# Designing an antibody Fv against a STAS-like domain

The target is a STAS-like domain-containing protein from Weeksellaceae.

Target sequence: MIYNLMATLYIKDFSTTPGVRSRDEGPYSGEEFRNTILEPAIRESLKSGEKIKVVLDGTLGYATSFLEEVFGGIVRSFGYDNIKRLIEVVSIQRPYYIDDVNEYMNDAKNMGRAVR

Starting heavy and light chains, each numbered sequentially: VH: QVQLQQSDAELVKPGASVKISCKASGYIFTIYAMHWAKQKPEQGLEWIGYIKPAEGNTKYNEKFKGKATLTADKSSSTAYMQLNSLTSEDSAVYFCKRSVLGHWGQGTTLTVSS VL: DIQMTQSPASLSVSVGETVTITCRASENIDDKLAWYQQKQGKSPQLLVYAASNLADGVPSRFSGSGSGTQYSLKINSLQSEDFGSYYCQHTYTDTTTFGGGTRLEIK

Backbone model:
Amino acid sequence: MIYNLMATLYIKDFSTTPGVRSRDEGPYSGEEFRNTILEPAIRESLKSGEKIKVVLDGTLGYATSFLEEVFGGIVRSFGYDNIKRLIEVVSIQRPYYIDDVNEYMNDAKNMGRAVR
Amino acid sequence: QVQLQQSDAELVKPGASVKISCKASGYIFTIYAMHWAKQKPEQGLEWIGYIKPAEGNTKYNEKFKGKATLTADKSSSTAYMQLNSLTSEDSAVYFCKRSVLGHWGQGTTLTVSS
Amino acid sequence: DIQMTQSPASLSVSVGETVTITCRASENIDDKLAWYQQKQGKSPQLLVYAASNLADGVPSRFSGSGSGTQYSLKINSLQSEDFGSYYCQHTYTDTTTFGGGTRLEIK
Repeated sequence: MIYNLMATLYIKDFSTTPGVRSRDEGPYSGEEFRNTILEPAIRESLKSGEKIKVVLDGTLGYATSFLEEVFGGIVRSFGYDNIKRLIEVVSIQRPYYIDDVNEYMNDAKNMGRAVR
Repeated sequence: QVQLQQSDAELVKPGASVKISCKASGYIFTIYAMHWAKQKPEQGLEWIGYIKPAEGNTKYNEKFKGKATLTADKSSSTAYMQLNSLTSEDSAVYFCKRSVLGHWGQGTTLTVSS
Repeated sequence: DIQMTQSPASLSVSVGETVTITCRASENIDDKLAWYQQKQGKSPQLLVYAASNLADGVPSRFSGSGSGTQYSLKINSLQSEDFGSYYCQHTYTDTTTFGGGTRLEIK
């Protein structure tokens, strides 16, 4: 595995206090992060095969709706198989976020276009 | 659009040092490692190393440890490579490239001549 | 470090011919191999990633194949714009290395 050749994306560089799901609900939303940062990076990775490490550490925490919008959202946009191949999620400070993210990705896989 | 703009060609004397820059635009500078490669016509491409701008972490090809030093300035979205103790063997075109497979800079020609 | 041995070093061929360039890795690289084309005075351009996937915009006359330690780039029906240099690079470890290159010249 190529650990240091991955793109590395720290959510703390977007915000140390990430908001909630939608842009309409406030700043630094999951929708904003997904659309303006993460999905553009995924589109590059689809072309190059380079993986993306998304690091959750260094924030004051996350709303459930933020994490679902981001990680459920990219599965809905790109498909589960692509995301599992390309995305690695790191949460050392709060390991339970990994379980949450995996649940959101699995739910998005099973519910596809029905999940909004 | 992603652009990597490298500094101009350099003509330097043996024993000097040089610092080549690579200014990134069109993406968030900190999410991709910046790699550097050397190309001499008769020797092809050689990987020098990378820097991860977010952490400042570096990794070097063993051949270039002590020769090359990689740095990055997040505020200007610019990566740098310093080459020390220059000899004629350092005359080459040097490229920056975003990540392993990503975009390449236009190259910077270094000529080391007495 | 993983050593990449690329062959041939140079090749003189005519337009319309089929060309195969090979790379051997000193150890298994699990299909983590890229191919680049470089035209005179230009930066390298990605042709193939992960051994067999064509990068966006690369003509279908190019194809990559191989596994383990042995990989190939094939160019069918060579065009005049295909002349230049070709390099493989492993992407298996963070001490990534290039093959020695292949210069493809007009006969």

Every structure and binding outcome described here is a computational prediction, not a measurement.

## Round 1: Heavy Ser99Gly

Against the starting design, our first baseline, heavy Ser99Gly likely wins on binding. In CDR-H3, the serine forms a hydrogen bond with target Glu50, whereas glycine makes no lasting contact. Elsewhere, heavy Thr30 gains a hydrogen bond to target Asp13, and light Tyr92 meets target Met1. Glycine's small size and flexibility may let the antibody settle into a better fit. The swap is kept.

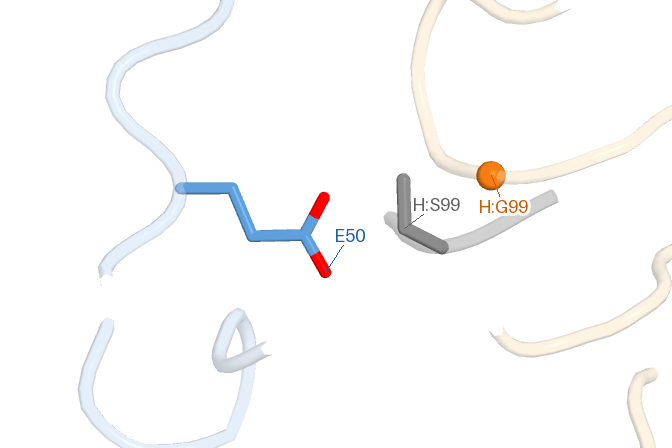
Heavy Ser99Gly near target Glu50, with the old side chain in gray, the new residue in orange and the target in blue. Only one of the repeated predictions is pictured each time, with dashes for its possible hydrogen bonds; some don't hold up in repeat predictions, and the text doesn't count them.

## Round 2: Light Asp56Thr

In silico, light Asp56Thr should sharply lower affinity. This CDR-L2 aspartate forms a salt bridge with target Lys47, which neutral threonine cannot reproduce. The variant has no reliable docked structure, suggesting that the current arrangement depends on the charge pair. The baseline keeps Asp56.

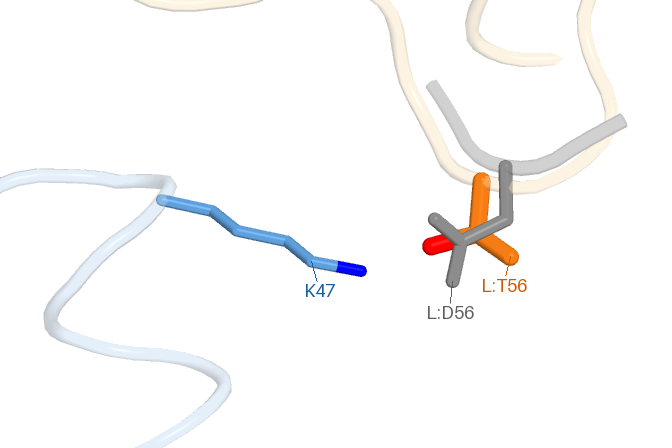
Light Asp56Thr beside target Lys47, with the variant laid onto the baseline pose.

## Round 3: Heavy Ala54Leu

With heavy Ala54Leu, predicted binding deteriorates greatly relative to the baseline. Alanine in CDR-H2 rests against target Tyr10, while the leucine variant cannot be placed with confidence. A space that suits a methyl group may be too tight for a larger, branched side chain. Alanine stays.

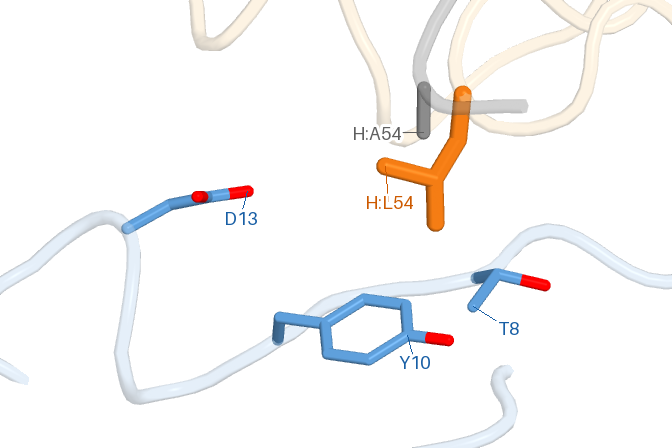
Heavy Ala54Leu with target Thr8, Tyr10 and Asp13.

## Round 4: Heavy Thr30Lys

Against the baseline, heavy Thr30Lys likely loses on binding by a wide margin. The CDR-H1 threonine supplies the hydrogen bond to target Asp13. Lysine might seem a natural partner for aspartate, but no dependable complex emerges. Its long side chain may be poorly placed to replace a short hydroxyl contact. The swap is discarded.

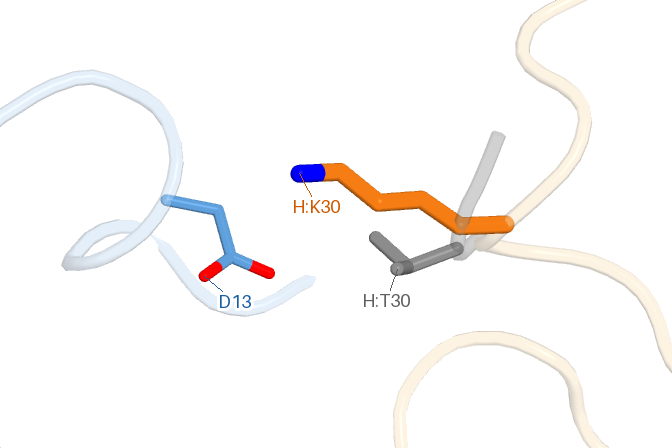
Heavy Thr30Lys near target Asp13.

## Round 5: Light Thr91Val

In silico, light Thr91Val should raise affinity. Both residues at this CDR-L3 position only graze target Leu5 and Ser48, so the contacts do not explain the gain. Valine keeps threonine's shape but replaces its hydroxyl with a methyl group, which may suit a partly buried site. Val91 joins the baseline.

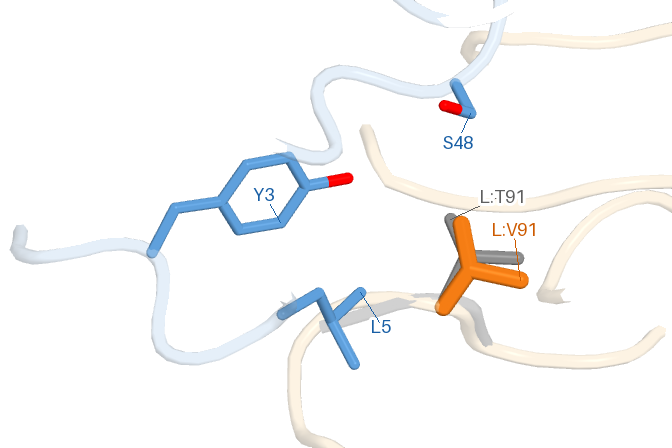
Light Thr91Val with target Tyr3, Leu5 and Ser48.

## Round 6: Heavy Lys52Glu

For heavy Lys52Glu, modelled binding deteriorates severely relative to the baseline. The CDR-H2 lysine merely brushes target Met6, yet reversing its charge leaves the docking uncertain. So faint a contact does not account for the loss. The baseline is unchanged.

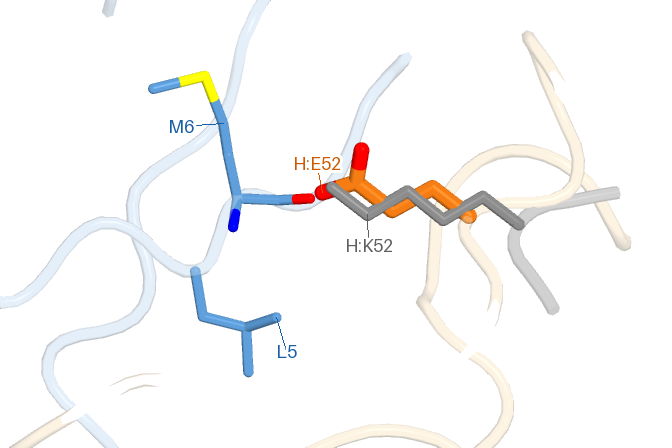
Heavy Lys52Glu near target Leu5 and Met6.

## Round 7: Heavy Ala33Tyr, heavy Gly102Leu and light Asp56Thr

Against the baseline, heavy Ala33Tyr, heavy Gly102Leu and light Asp56Thr together likely win on binding. Neither original heavy residue has a stable target contact. Tyr33, in CDR-H1, now lies across target Ile2, Leu5, Met6 and Ala7. It also forms a hydrogen bond with target Thr8 and pairs backbone to backbone with Met6. Leu102, in CDR-H3, reaches target Lys47 and Ser48. Light Thr56 gives up the salt bridge and only skims Lys47.

The antibody shifts on the target. Heavy Tyr32 gains contact with target Met6, heavy Arg98 nestles against target Glu44, and heavy Val100 gains a backbone hydrogen bond to target Glu50. Heavy Thr30 loses its bond to target Asp13, and heavy Leu101 leaves target Lys47.

The new contacts may make the salt bridge dispensable, which would explain why Asp56Thr is tolerated here but not in round 2. This round cannot divide the credit among the swaps, and all three are carried forward.

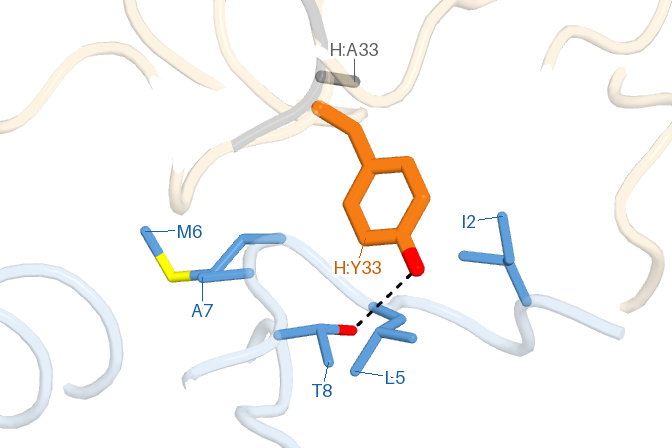
Heavy Ala33Tyr with target Ile2, Leu5, Met6, Ala7 and Thr8.

## Round 8: Heavy Tyr32Ser

In silico, heavy Tyr32Ser should greatly lower affinity. This CDR-H1 tyrosine covers target Met6 and Ala7, and the serine variant finds no convincing position on the target. Serine retains a hydroxyl but lacks the ring, so the missing nonpolar surface is a plausible cause. Tyr32 remains.

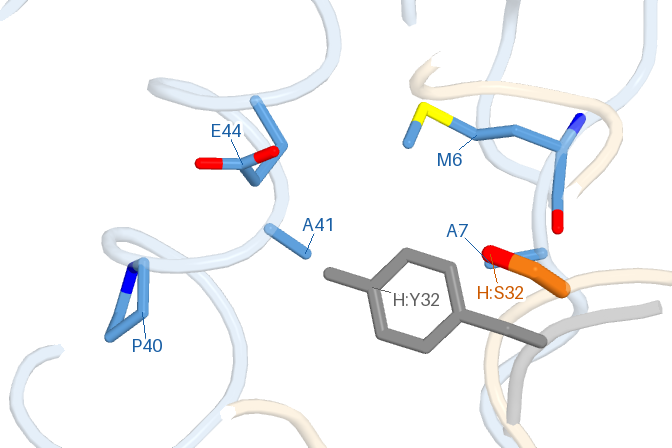
Heavy Tyr32Ser laid onto the baseline pose, with target Met6, Ala7, Pro40, Ala41 and Glu44.

## Round 9: Heavy Arg98Thr

With heavy Arg98Thr, expected binding deteriorates steeply relative to the baseline. The CDR-H3 arginine lies against Glu44 on a target helix and forms a salt bridge with it. Threonine has neither the reach nor the charge to do this, which probably explains why its complex is poorly defined. Arginine is retained.

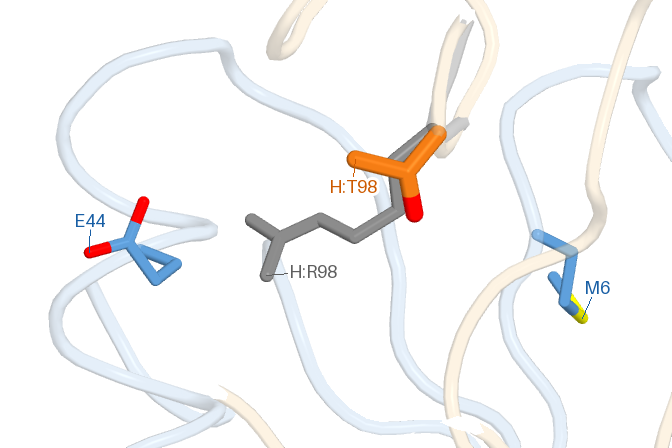
Heavy Arg98Thr with target Met6 and Glu44.

## Round 10: Heavy Ile31Glu, heavy Gly99Ile and light Tyr49Leu

Against the baseline, heavy Ile31Glu, heavy Gly99Ile and light Tyr49Leu together likely lose badly on binding. Ile31, in CDR-H1, contacts target Leu9 and shares a backbone hydrogen bond with target Thr8. Gly99 is only just in reach of target Met6 and Glu50. Framework Tyr49 lies along target Lys47, Ser48 and Gly49 and forms a hydrogen bond with the backbone of target Leu46.

The variant yields no trustworthy structure. Charge beside a leucine, bulk in place of glycine and loss of the tyrosine could each contribute, but their effects cannot be separated. None is kept.

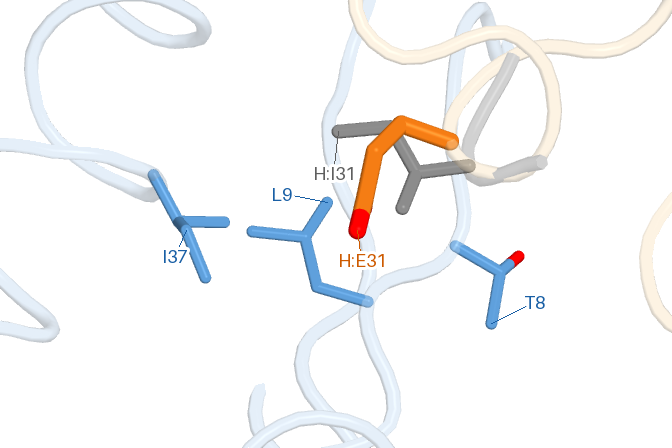
Heavy Ile31Glu laid onto the baseline pose, with target Thr8, Leu9 and Ile37.

## Round 11: Heavy Lys52Glu

In silico, heavy Lys52Glu should raise affinity substantially over the present baseline. Lysine now touches target Thr8, whereas glutamate lies against target Tyr10 and forms a hydrogen bond with it. Nearby, heavy Ala54 gains contact with Tyr10, and heavy Glu55 gains a salt bridge to target Lys12. Light Leu46 and light Asp94 lose contact with target Ser48 and Met1, respectively.

The same swap scores very poorly in round 6. The shift in round 7 may have brought position 52 to where a carboxylate can accept a hydrogen bond from the tyrosine. A swap's value can thus depend on the design that receives it. Glu52 enters the baseline.

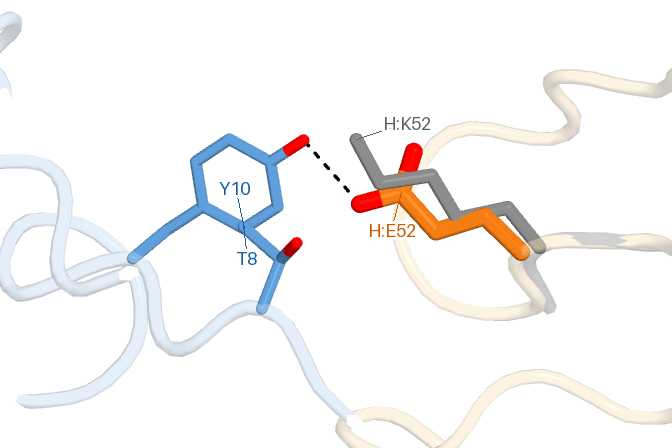
Heavy Lys52Glu with target Thr8 and Tyr10.

## Round 12: Heavy Tyr33Ala, Val100Pro and Leu102Gly

For heavy Tyr33Ala, Val100Pro and Leu102Gly combined, predicted binding deteriorates drastically relative to the baseline. Tyr33 spans target Leu5 through Thr8, and Leu102 touches target Ser48. Val100, in CDR-H3, contacts target Asn4 and makes the backbone bond to target Glu50.

No reliable arrangement survives. Alanine and glycine remove contact surface, while proline restricts the backbone and lacks an amide hydrogen. Any of these could matter, and the set is dropped.

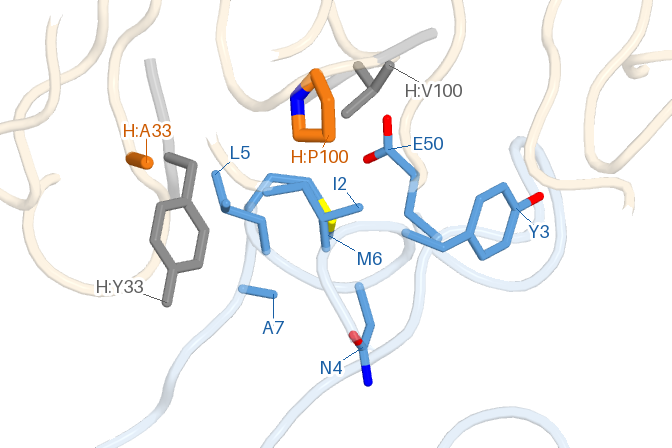
Heavy Tyr33Ala and Val100Pro with target Ile2 through Ala7 and Glu50.

## Round 13: Heavy Tyr33Gly

Against the baseline, heavy Tyr33Gly likely loses heavily on binding. Glycine holds none of the tyrosine's contacts with target Leu5 through Thr8, not even the backbone bond to Met6. Heavy Tyr32 also loses target Met6, heavy Val100 loses its bond to target Glu50, and light Val91 loses target Asn4. This single swap suggests that the side chain at 33 steadies much of the surrounding interface. Tyrosine stays.

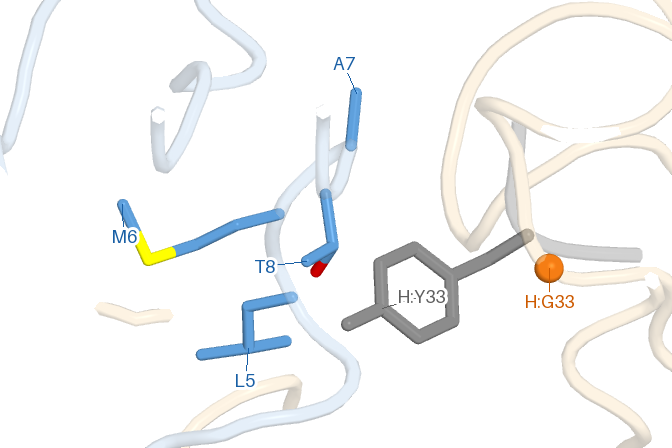
Heavy Tyr33Gly with target Leu5, Met6, Ala7 and Thr8.

## Round 14: Heavy Tyr33Met

In silico, heavy Tyr33Met should lower affinity, though less than glycine does. Methionine preserves the contacts with target Leu5 and Met6, including the backbone bond, but loses those with target Ala7 and Thr8. Heavy Glu52 picks up a hydrogen bond to Thr8, apparently without making up the difference. Nonpolar bulk seems to do part of the job, with tyrosine's ring and hydroxyl adding the rest. The baseline stands.

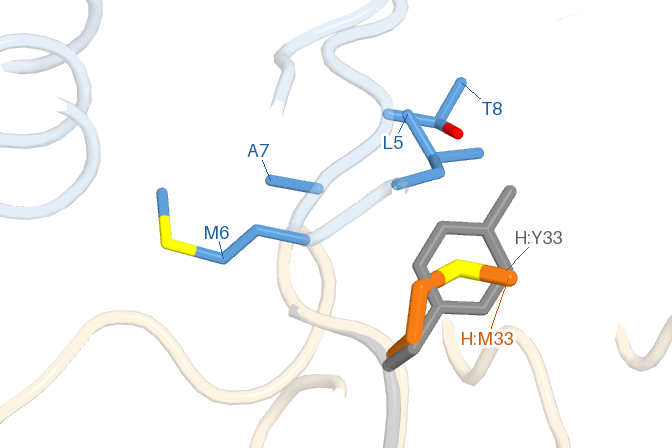
Heavy Tyr33Met with target Leu5, Met6, Ala7 and Thr8.

## Round 15: Heavy Tyr32Phe, Gly99Glu and Leu101Asp

With heavy Tyr32Phe, Gly99Glu and Leu101Asp together, computed binding deteriorates sharply relative to the baseline. Tyr32 covers target Met6 and Ala7, Gly99 grazes target Met6 and Glu50, and CDR-H3 Leu101 leans on target Ser48 and Glu50. The variant's placement is uncertain. Two new acids near Glu50 suggest charge repulsion, although the loss of the Tyr32 hydroxyl cannot be excluded as a cause. These swaps are set aside.

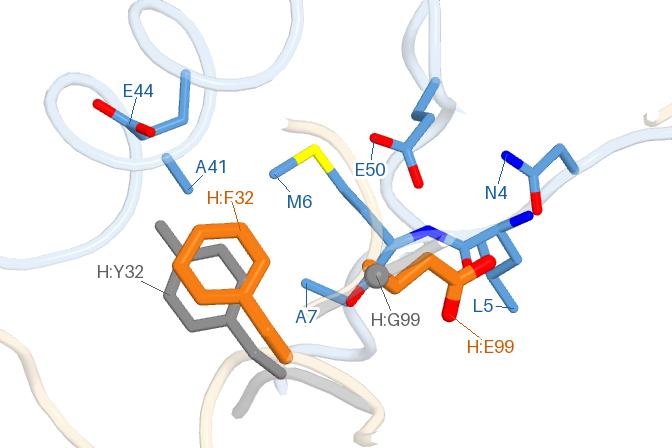
Heavy Tyr32Phe and Gly99Glu laid onto the baseline pose, with target Asn4 through Ala7, Ala41, Glu44 and Glu50.

## What this target wants from a binder

The best design is the one from round 11. It carries heavy Ala33Tyr, Lys52Glu, Ser99Gly and Gly102Leu, with light Asp56Thr and Thr91Val. Its interface is modelled with confidence, and it is predicted to bind far better than the starting design.

Final sequences: VH: QVQLQQSDAELVKPGASVKISCKASGYIFTIYYMHWAKQKPEQGLEWIGYIEPAEGNTKYNEKFKGKATLTADKSSSTAYMQLNSLTSEDSAVYFCKRGVLLHWGQGTTLTVSS VL: DIQMTQSPASLSVSVGETVTITCRASENIDDKLAWYQQKQGKSPQLLVYAASNLATGVPSRFSGSGSGTQYSLKINSLQSEDFGSYYCQHVYTDTTTFGGGTRLEIK

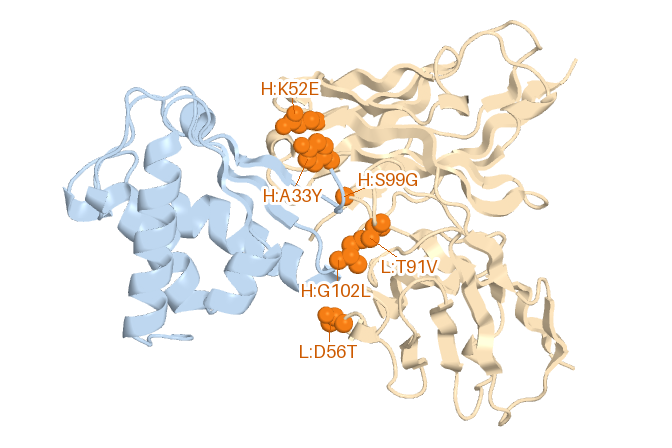
The final complex, with the target in pale blue, the binder in pale orange and side chains that differ from the start as orange spheres.

Along the target's N-terminal loop and strand, the predictions favor broad nonpolar contact supported by backbone hydrogen bonds. Heavy Ile31, Tyr32 and Tyr33 cover target Leu5 through Leu9, with tyrosine the best residue tried at 33. Light Val91 and Tyr92 extend the interface to target Ile2 through Asn4.

Around target Tyr10 and Lys12, the models favor a small residue at heavy 54 flanked by Glu52 and Glu55. Glu52 helps only in the later design, and Glu55 sits near the like charge of target Asp13.

At target Glu44, the preferred partner is the long, positive heavy Arg98, joined by a hydrogen bond from heavy His103. Target Lys47 through Glu50 meet uncharged side chains: heavy Val100, Leu101 and Leu102, and light Tyr49. Glycine is the favored residue at heavy 99.

The predictions argue against shrinking heavy 32, 33 or 98. In the earlier pose they also disfavor leucine at heavy 54, lysine at heavy 30 and removing the light Asp56 salt bridge on its own. Acids near target Glu50 and proline at heavy 100 look risky, though they appear only in combined swaps.